The target is an ABM domain-containing protein from Coccomyxa.

Target sequence: MGNNSAMQWLVPAFVAVTAAAGAYLLGKSATTDRTAGKKNKKAFLLVITHKYKTIRDRDLFISLFEPLAKYVVHHEPETLAYELSVSDKNPLEIIIFERYTSQAALTEVHQQSAPFKKFKKAWAEANLEYENKTGESYIEKDLGYM

Starting minibinder sequence: MSRSSRSEYTLEEVKRRLKVVRFYLEESLQELKAKGDPQDRDQIEAIEEALRSIDNATPGNMEEVLSAAQQVLISIWESK

Every structure here is a computed model of target and binder together, and every binding outcome is a prediction, not a measurement.

## Variant 1: position 80

The starting binder cannot be placed reliably on the target, so its last residue, Lys80, has no known partner. What happens on swapping Lys80 to Leu?

Prediction: The effect is strongly positive. The binder now has a defined pose, with Leu80 against the target's Ala114. A nonpolar side chain probably suits this small hydrophobic surface better than a charged one. This variant becomes the current lead.

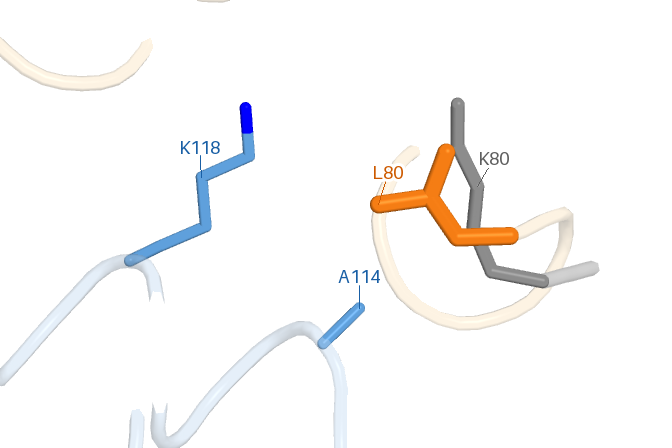
Lys80 to Leu beside target Ala114 and Lys118, with the old side chain in gray, the new one in orange and target residues in blue. The close-ups each come from a single predicted structure, whose polar contacts are dashed; some don't hold up in repeat predictions, and the text doesn't count them.

## Variant 2: position 77

Trp77, on the binder's third helix, lies against target Pro67, Tyr71, Pro115 and Lys118. What does Trp77 to Phe do?

Prediction: The modelled interface deteriorates sharply. Phe keeps the prolines and Tyr71 but loses Lys118. Elsewhere, binder Gln70 and Ile74 each lose a contact, and binder Glu27 sits near the like charge of target Glu125. In this pose, the smaller ring may fill the site less well.

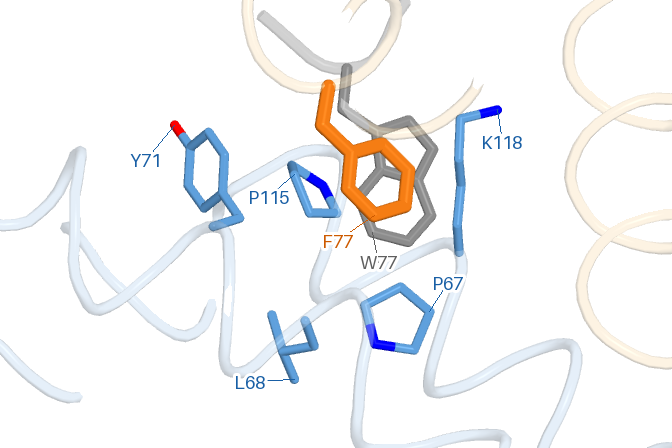
Trp77 to Phe among target Pro67, Tyr71, Pro115 and Lys118.

## Variant 3: positions 70, 77 and 78

On the same helix, Gln70 hydrogen-bonds to target Glu66 and Lys70, and Glu78 to target His75, while Trp77 sits between the target's prolines. How do Gln70 to His, Trp77 to Ile and Glu78 to Leu fare together?

Prediction: The variant is inferior by the score. The binder docks differently, with His70 at target Ala104, Thr107 and Glu108, Ile77 at Leu106, Gln111 and Phe116, and Leu78 at Leu46, Gly135 and Glu136. The new contacts apparently do not make up for the old, though no single swap can be blamed.

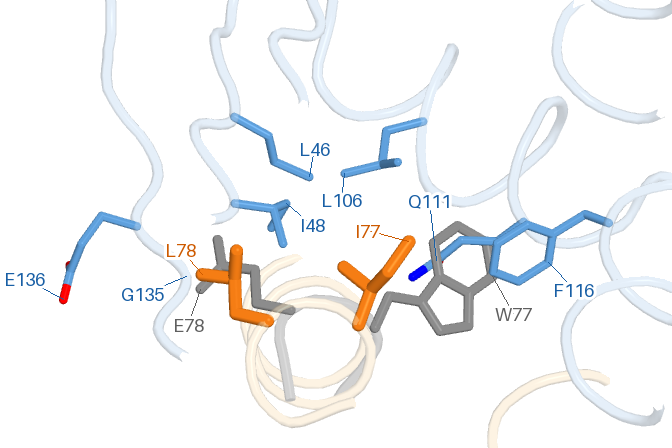
Trp77 to Ile and Glu78 to Leu near target Leu46, Leu106, Gln111 and Phe116, with the old binder laid onto the new pose.

## Variant 4: position 70

What about Gln70 to His alone, replacing the amide that bonds to target Glu66 and Lys70?

Prediction: The effect is negative. His70 touches both residues but hydrogen-bonds to neither. The rigid ring probably cannot adopt the geometry that flexible Gln finds in this pose.

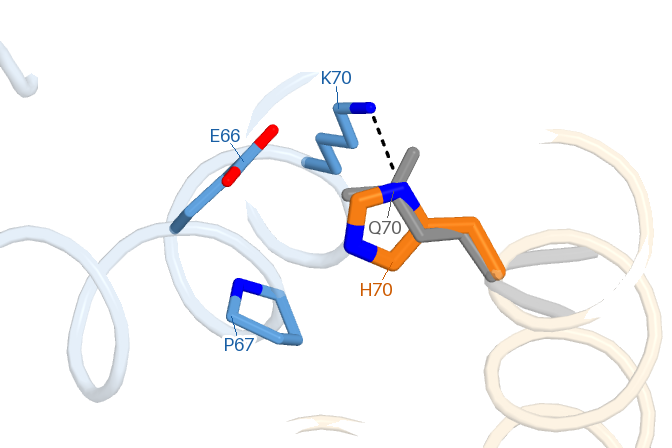
Gln70 to His beside target Glu66, Pro67 and Lys70.

## Variant 5: positions 16, 24 and 77

On the binder's first helix, Arg16 forms a salt bridge with target Asp59 and touches Leu60 and Ser63. Tyr24 bonds to the backbone of target Leu64 and nestles among Leu64, Pro67, Lys118, Phe119 and Ala122. What follows from Arg16 to Gly and Tyr24 to Val, with Trp77 to Met at the prolines?

Prediction: The modelled interface deteriorates severely, and no dependable pose remains. Removing a charge and two aromatic side chains likely takes away too many anchors, but their shares cannot be separated.

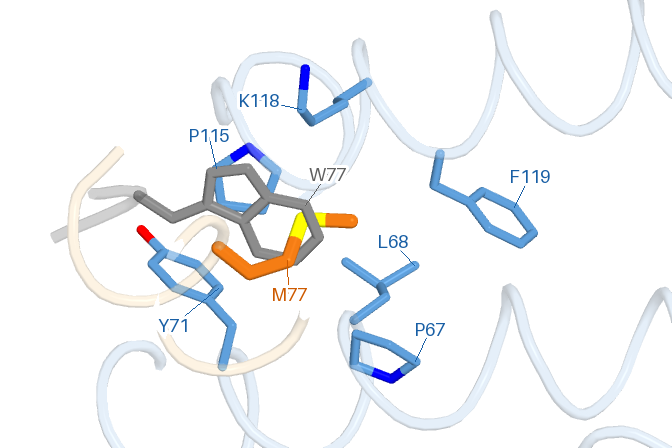
Trp77 to Met with target Pro67, Tyr71, Pro115 and Phe119.

## Variant 6: position 17

Binder Arg17 makes a salt bridge with target Glu66 but also lies near the positive Lys70. How does Arg17 to Tyr turn out?

Prediction: The variant is far inferior by the score, and its placement becomes uncertain. A bulky, rigid ring may be a poor fit for this polar spot.

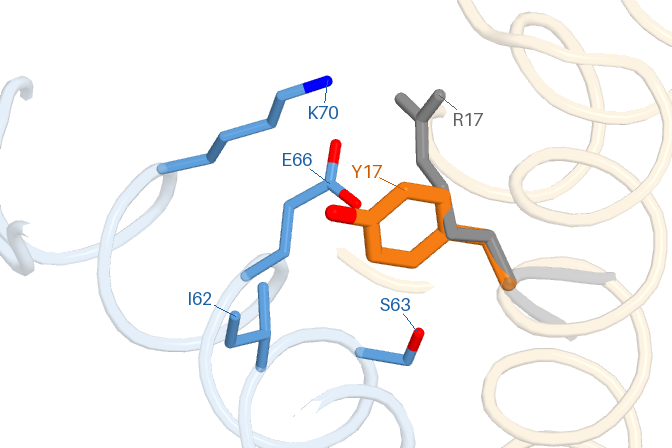
Arg17 to Tyr near target Ser63, Glu66 and Lys70, with the variant laid onto the earlier pose.

## Variant 7: position 17

And if the same Arg17, paired with target Glu66, is swapped to Asn?

Prediction: The effect is essentially neutral. Asn17 hydrogen-bonds to target Ser63 and Glu66. Binder Arg16 gains bonds to Ser63 and the Asp59 backbone, while Gln70 loses its bond to Glu66. Neutral hydrogen bonds seem able to stand in for the salt bridge, perhaps helped by relief from the target's Lys70 charge. The current lead keeps Arg17.

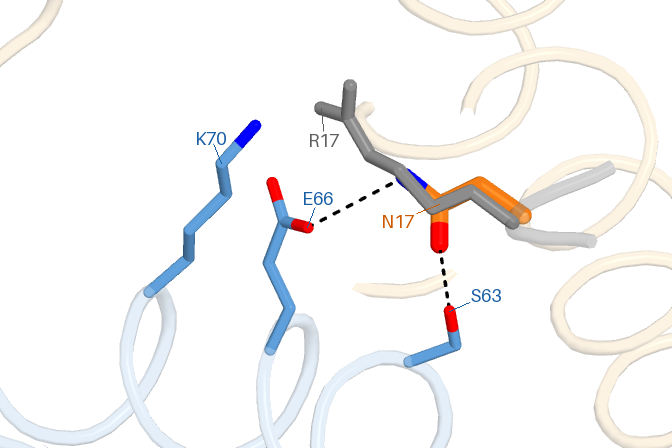
Arg17 to Asn beside target Ser63, Glu66 and Lys70.

## Variant 8: position 80

Leu80, at the binder's tip, rests on target Ala114. What comes of Leu80 to Tyr?

Prediction: The modelled interface deteriorates. Tyr80 touches both Ala114 and Lys118, but binder Trp77 loses its own contact with Lys118. The larger ring may gain ground at its neighbour's expense.

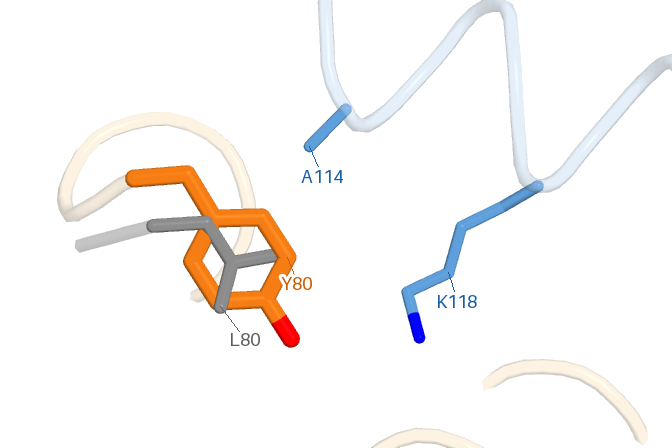
Leu80 to Tyr beside target Ala114 and Lys118.

## Variant 9: position 77

Binder Trp77 still spans target Pro67, Tyr71, Pro115 and Lys118. What is the effect of Trp77 to Val?

Prediction: It is strongly negative, and the binder no longer settles in a clear position. Prolines stack well against flat aromatic rings, and short, branched Val probably can neither offer that face nor span the site.

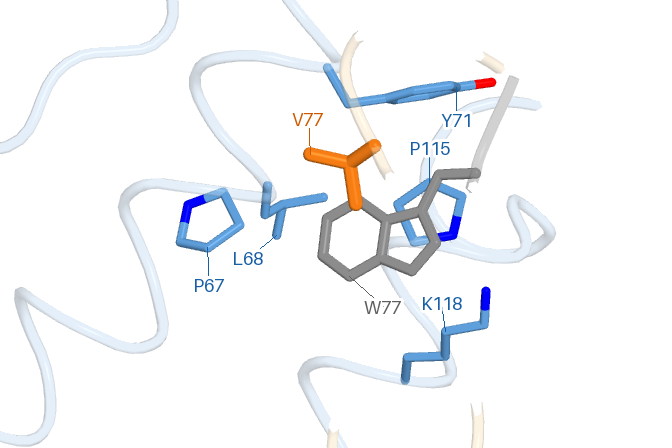
Trp77 to Val among target Pro67, Tyr71, Pro115 and Lys118.

## Variant 10: position 16

Binder Arg16 pairs with target Asp59 and lies along Leu60 and Ser63. How does Arg16 to Tyr compare?

Prediction: It is much inferior by the score. Tyr16 touches target Arg56 and Asp59, but the salt bridge is gone. Binder Arg17 picks up Ser63, while Gln70 and Ile74 lose contacts with target Glu66 and Tyr71. This acidic spot likely prefers a positive partner.

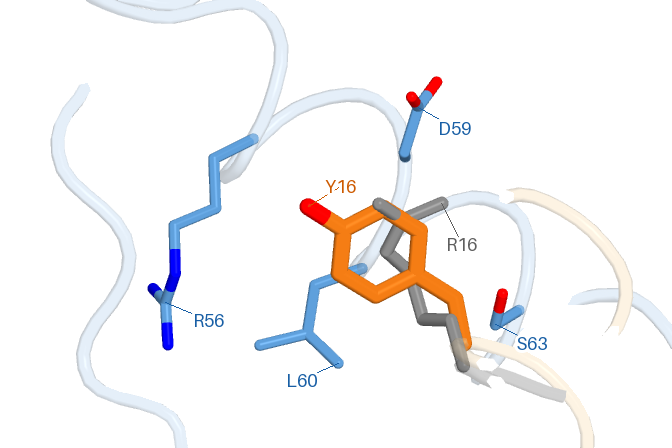
Arg16 to Tyr near target Arg56, Asp59, Leu60 and Ser63.

## Variant 11: position 17

What does Arg17 to Ser do at the binder position that forms a salt bridge with target Glu66?

Prediction: The effect is negative. The pose shifts, and Ser17 only grazes target Ser63 and Glu66. Since Asn holds its own here, the likely problem is that Ser is too short to make the same bonds.

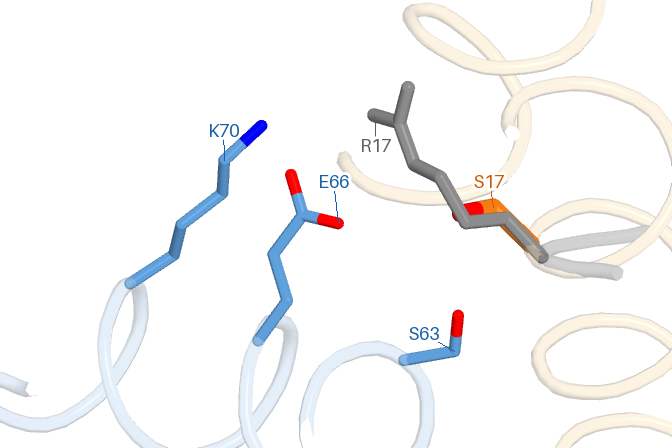
Arg17 to Ser beside target Ser63, Glu66 and Lys70.

## Variant 12: position 31

Further along the binder's first helix, Glu31 forms a salt bridge with target Lys118. What happens with Glu31 to Gly?

Prediction: The modelled interface deteriorates greatly. Gly31 makes no lasting contact with the target. With no side chain it offers Lys118 nothing, and its flexibility may also loosen the helix.

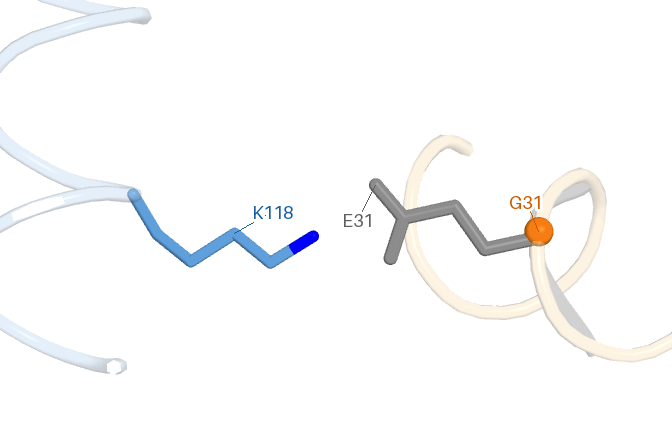
Glu31 to Gly opposite target Lys118.

## Variant 13: positions 28, 70 and 77

Binder Ser28 has no consistent partner, Gln70 bonds to target Glu66 and Lys70, and Trp77 covers the proline site. What do Ser28 to Thr, Gln70 to His and Trp77 to Phe do in combination?

Prediction: The variant is superior by the score and becomes the current lead. The pose shifts. Thr28 meets target Lys118, His70 bonds to the Ser63 backbone and touches Glu66, and Phe77 adds Leu68 to all of Trp's former partners. Binder Arg16 trades its salt bridge with Asp59 for one with Asp57, and Arg17 gives up Glu66. Binder Tyr9 and Glu13 reach target Asp59 and Arg56.

His70 and Phe77 each lose ground alone, so they probably depend on the shifted pose. Thr28 is not tested alone, so the credit belongs to the combination.

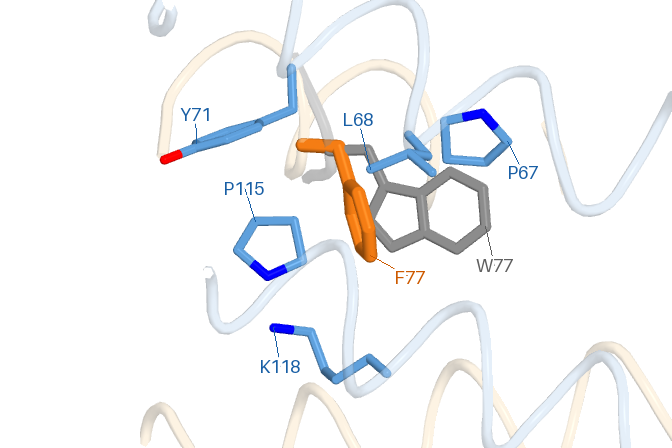
Trp77 to Phe among target Pro67, Leu68, Tyr71, Pro115 and Lys118, with the old binder laid onto the new pose.

## Variant 14: positions 9, 28 and 80

In the current lead, Tyr9 bonds to target Asp59 from a loop, Thr28 touches Lys118, and Leu80 now leans on Tyr71. How do Tyr9 to Lys, Thr28 to Glu and Leu80 to Val perform?

Prediction: The effect is heavily negative, leaving no trustworthy pose. Both new charges look complementary to the old partners, but that alone does not ensure a fit. Val may also lack Leu's reach, though the cause is not isolated.

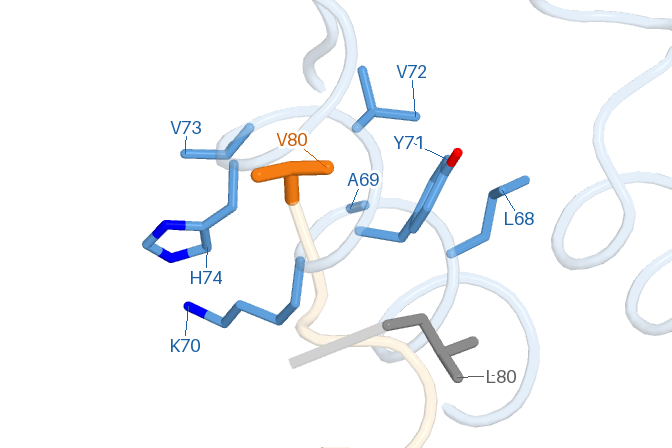
Leu80 to Val near target Lys70, Tyr71 and His74, with the variant laid onto the earlier pose.

## Variant 15: positions 9, 13 and 77

Binder Tyr9 bonds to target Asp59, Glu13 forms a salt bridge with Arg56, and Phe77 fills the proline site. What results from Tyr9 to Arg, Glu13 to Asp and Phe77 to Leu?

Prediction: The variant is far inferior by the score. Arg9 finds no stable partner, and Asp13 touches Arg56 without the salt bridge. Leu77 retains only Pro67 and adds a backbone bond to target His75. Binder Arg16 gains Leu60, but Arg17 loses its hold on Arg56 and Asp59. The shorter acid and the missing ring may both contribute.

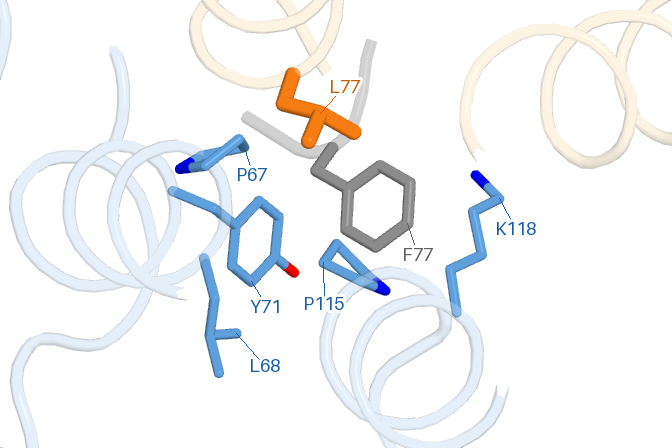
Phe77 to Leu among target Pro67, Leu68, Tyr71 and Pro115.

## Variant 16: position 31

Binder Glu31 still forms its salt bridge with target Lys118. What about Glu31 to Phe?

Prediction: The modelled interface improves, and this becomes the current lead. Phe31 lies against target Ala114 and Lys118, and binder Glu27 takes over the salt bridge. Thr28 and Phe77 lose touch with Lys118, and binder Glu8 comes near the like charge of target Asp59. Unlike Gly, the ring can cover nonpolar surface, which probably pays while another acid pairs with the lysine.

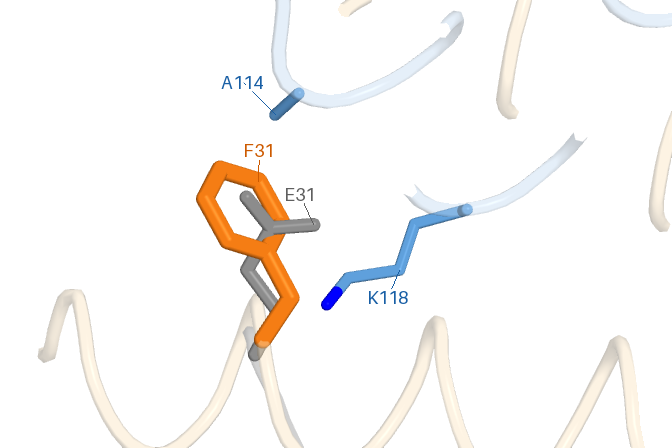
Glu31 to Phe beside target Ala114 and Lys118.

## Variant 17: positions 20, 70 and 78

Binder Val20 sits among target Leu60, Leu64 and Ala126, and His70 bonds to the Ser63 backbone. Glu78 touches target Lys70 and His74 and makes a backbone bond to His75. What do Val20 to Ile, His70 to Arg and Glu78 to Asn bring?

Prediction: A large negative effect follows, and the docking becomes unreliable. Ile may crowd a snug hollow, and the other swaps make the binder more positive near the target's Lys70. Neither explanation is tested separately.

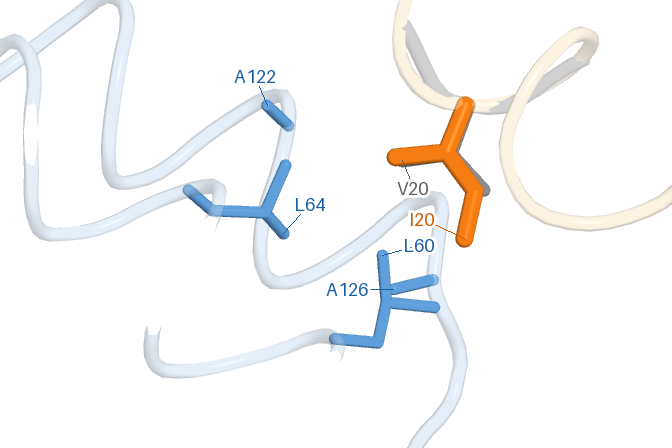
Val20 to Ile near target Leu60, Leu64 and Ala126, with the variant laid onto the earlier pose.

## Variant 18: positions 70, 74 and 77

Binder His70 meets target Ser63 and Glu66, Ile74 lies on Glu66, Pro67 and Lys70, and Phe77 contacts Pro67, Leu68, Tyr71 and Pro115. How do His70 to Asn, Ile74 to Lys and Phe77 to Leu fare?

Prediction: The modelled interface deteriorates drastically, with no credible pose. A likely reason is that the third helix loses much of its cover over Pro67 while gaining a positive charge beside the target's Lys70. The three effects cannot be told apart.

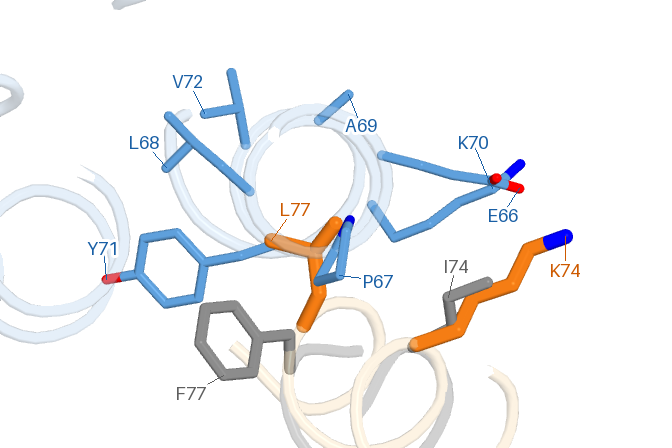
Phe77 to Leu and Ile74 to Lys near target Glu66, Pro67, Lys70 and Tyr71, with the variant laid onto the earlier pose.

## What the target wants

The best design overall is variant 16, which carries Ser28 to Thr, Glu31 to Phe, Gln70 to His, Trp77 to Phe and Lys80 to Leu. It is far superior to the start by the score, and its interface is predicted with confidence.

Final sequence: MSRSSRSEYTLEEVKRRLKVVRFYLEETLQFLKAKGDPQDRDQIEAIEEALRSIDNATPGNMEEVLSAAHQVLISIFESL

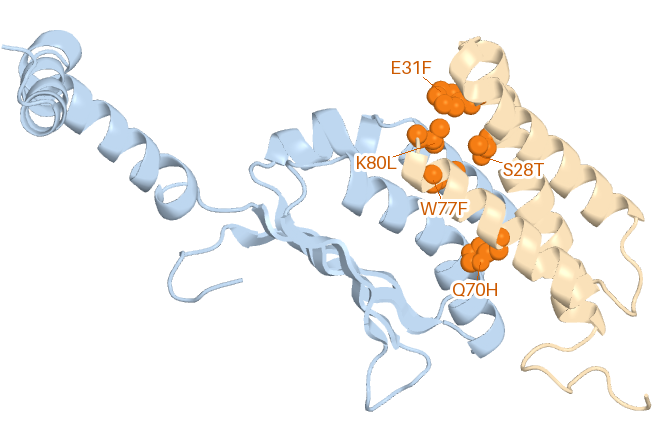
The whole final complex, with the target in pale blue, the binder in pale orange and the side chains that differ from the start as orange spheres.

The predictions favor a largely nonpolar centre built from the binder's first and third helices. On the first, Val20, Phe23 and Tyr24 cover the target surface around Leu60, Leu64, Phe119 and Ala122, although none is tested alone. Phe31 adds a ring against Ala114 and Lys118. On the third, Leu73 and Ile74 cover target Pro67, and position 77 does best with an aromatic ring between Pro67, Tyr71 and Pro115: Trp in the earlier pose, or Phe together with Thr28 and His70. At position 80, Leu is preferred to Lys or Tyr.

Around that centre, the models favor polar side chains long enough to reach their partners. Binder Glu13 pairs with target Arg56, Arg16 with Asp57, and Glu27 with Lys118 and Lys121. Position 17 accepts Arg or, in the earlier pose, Asn.

The predictions argue against Tyr at binder positions 16 and 17, Ser at 17, Gly at 31 and non-aromatic residues at 77. They also favor judging His70 and Phe77 in context, since both lose as single swaps yet belong to the best design.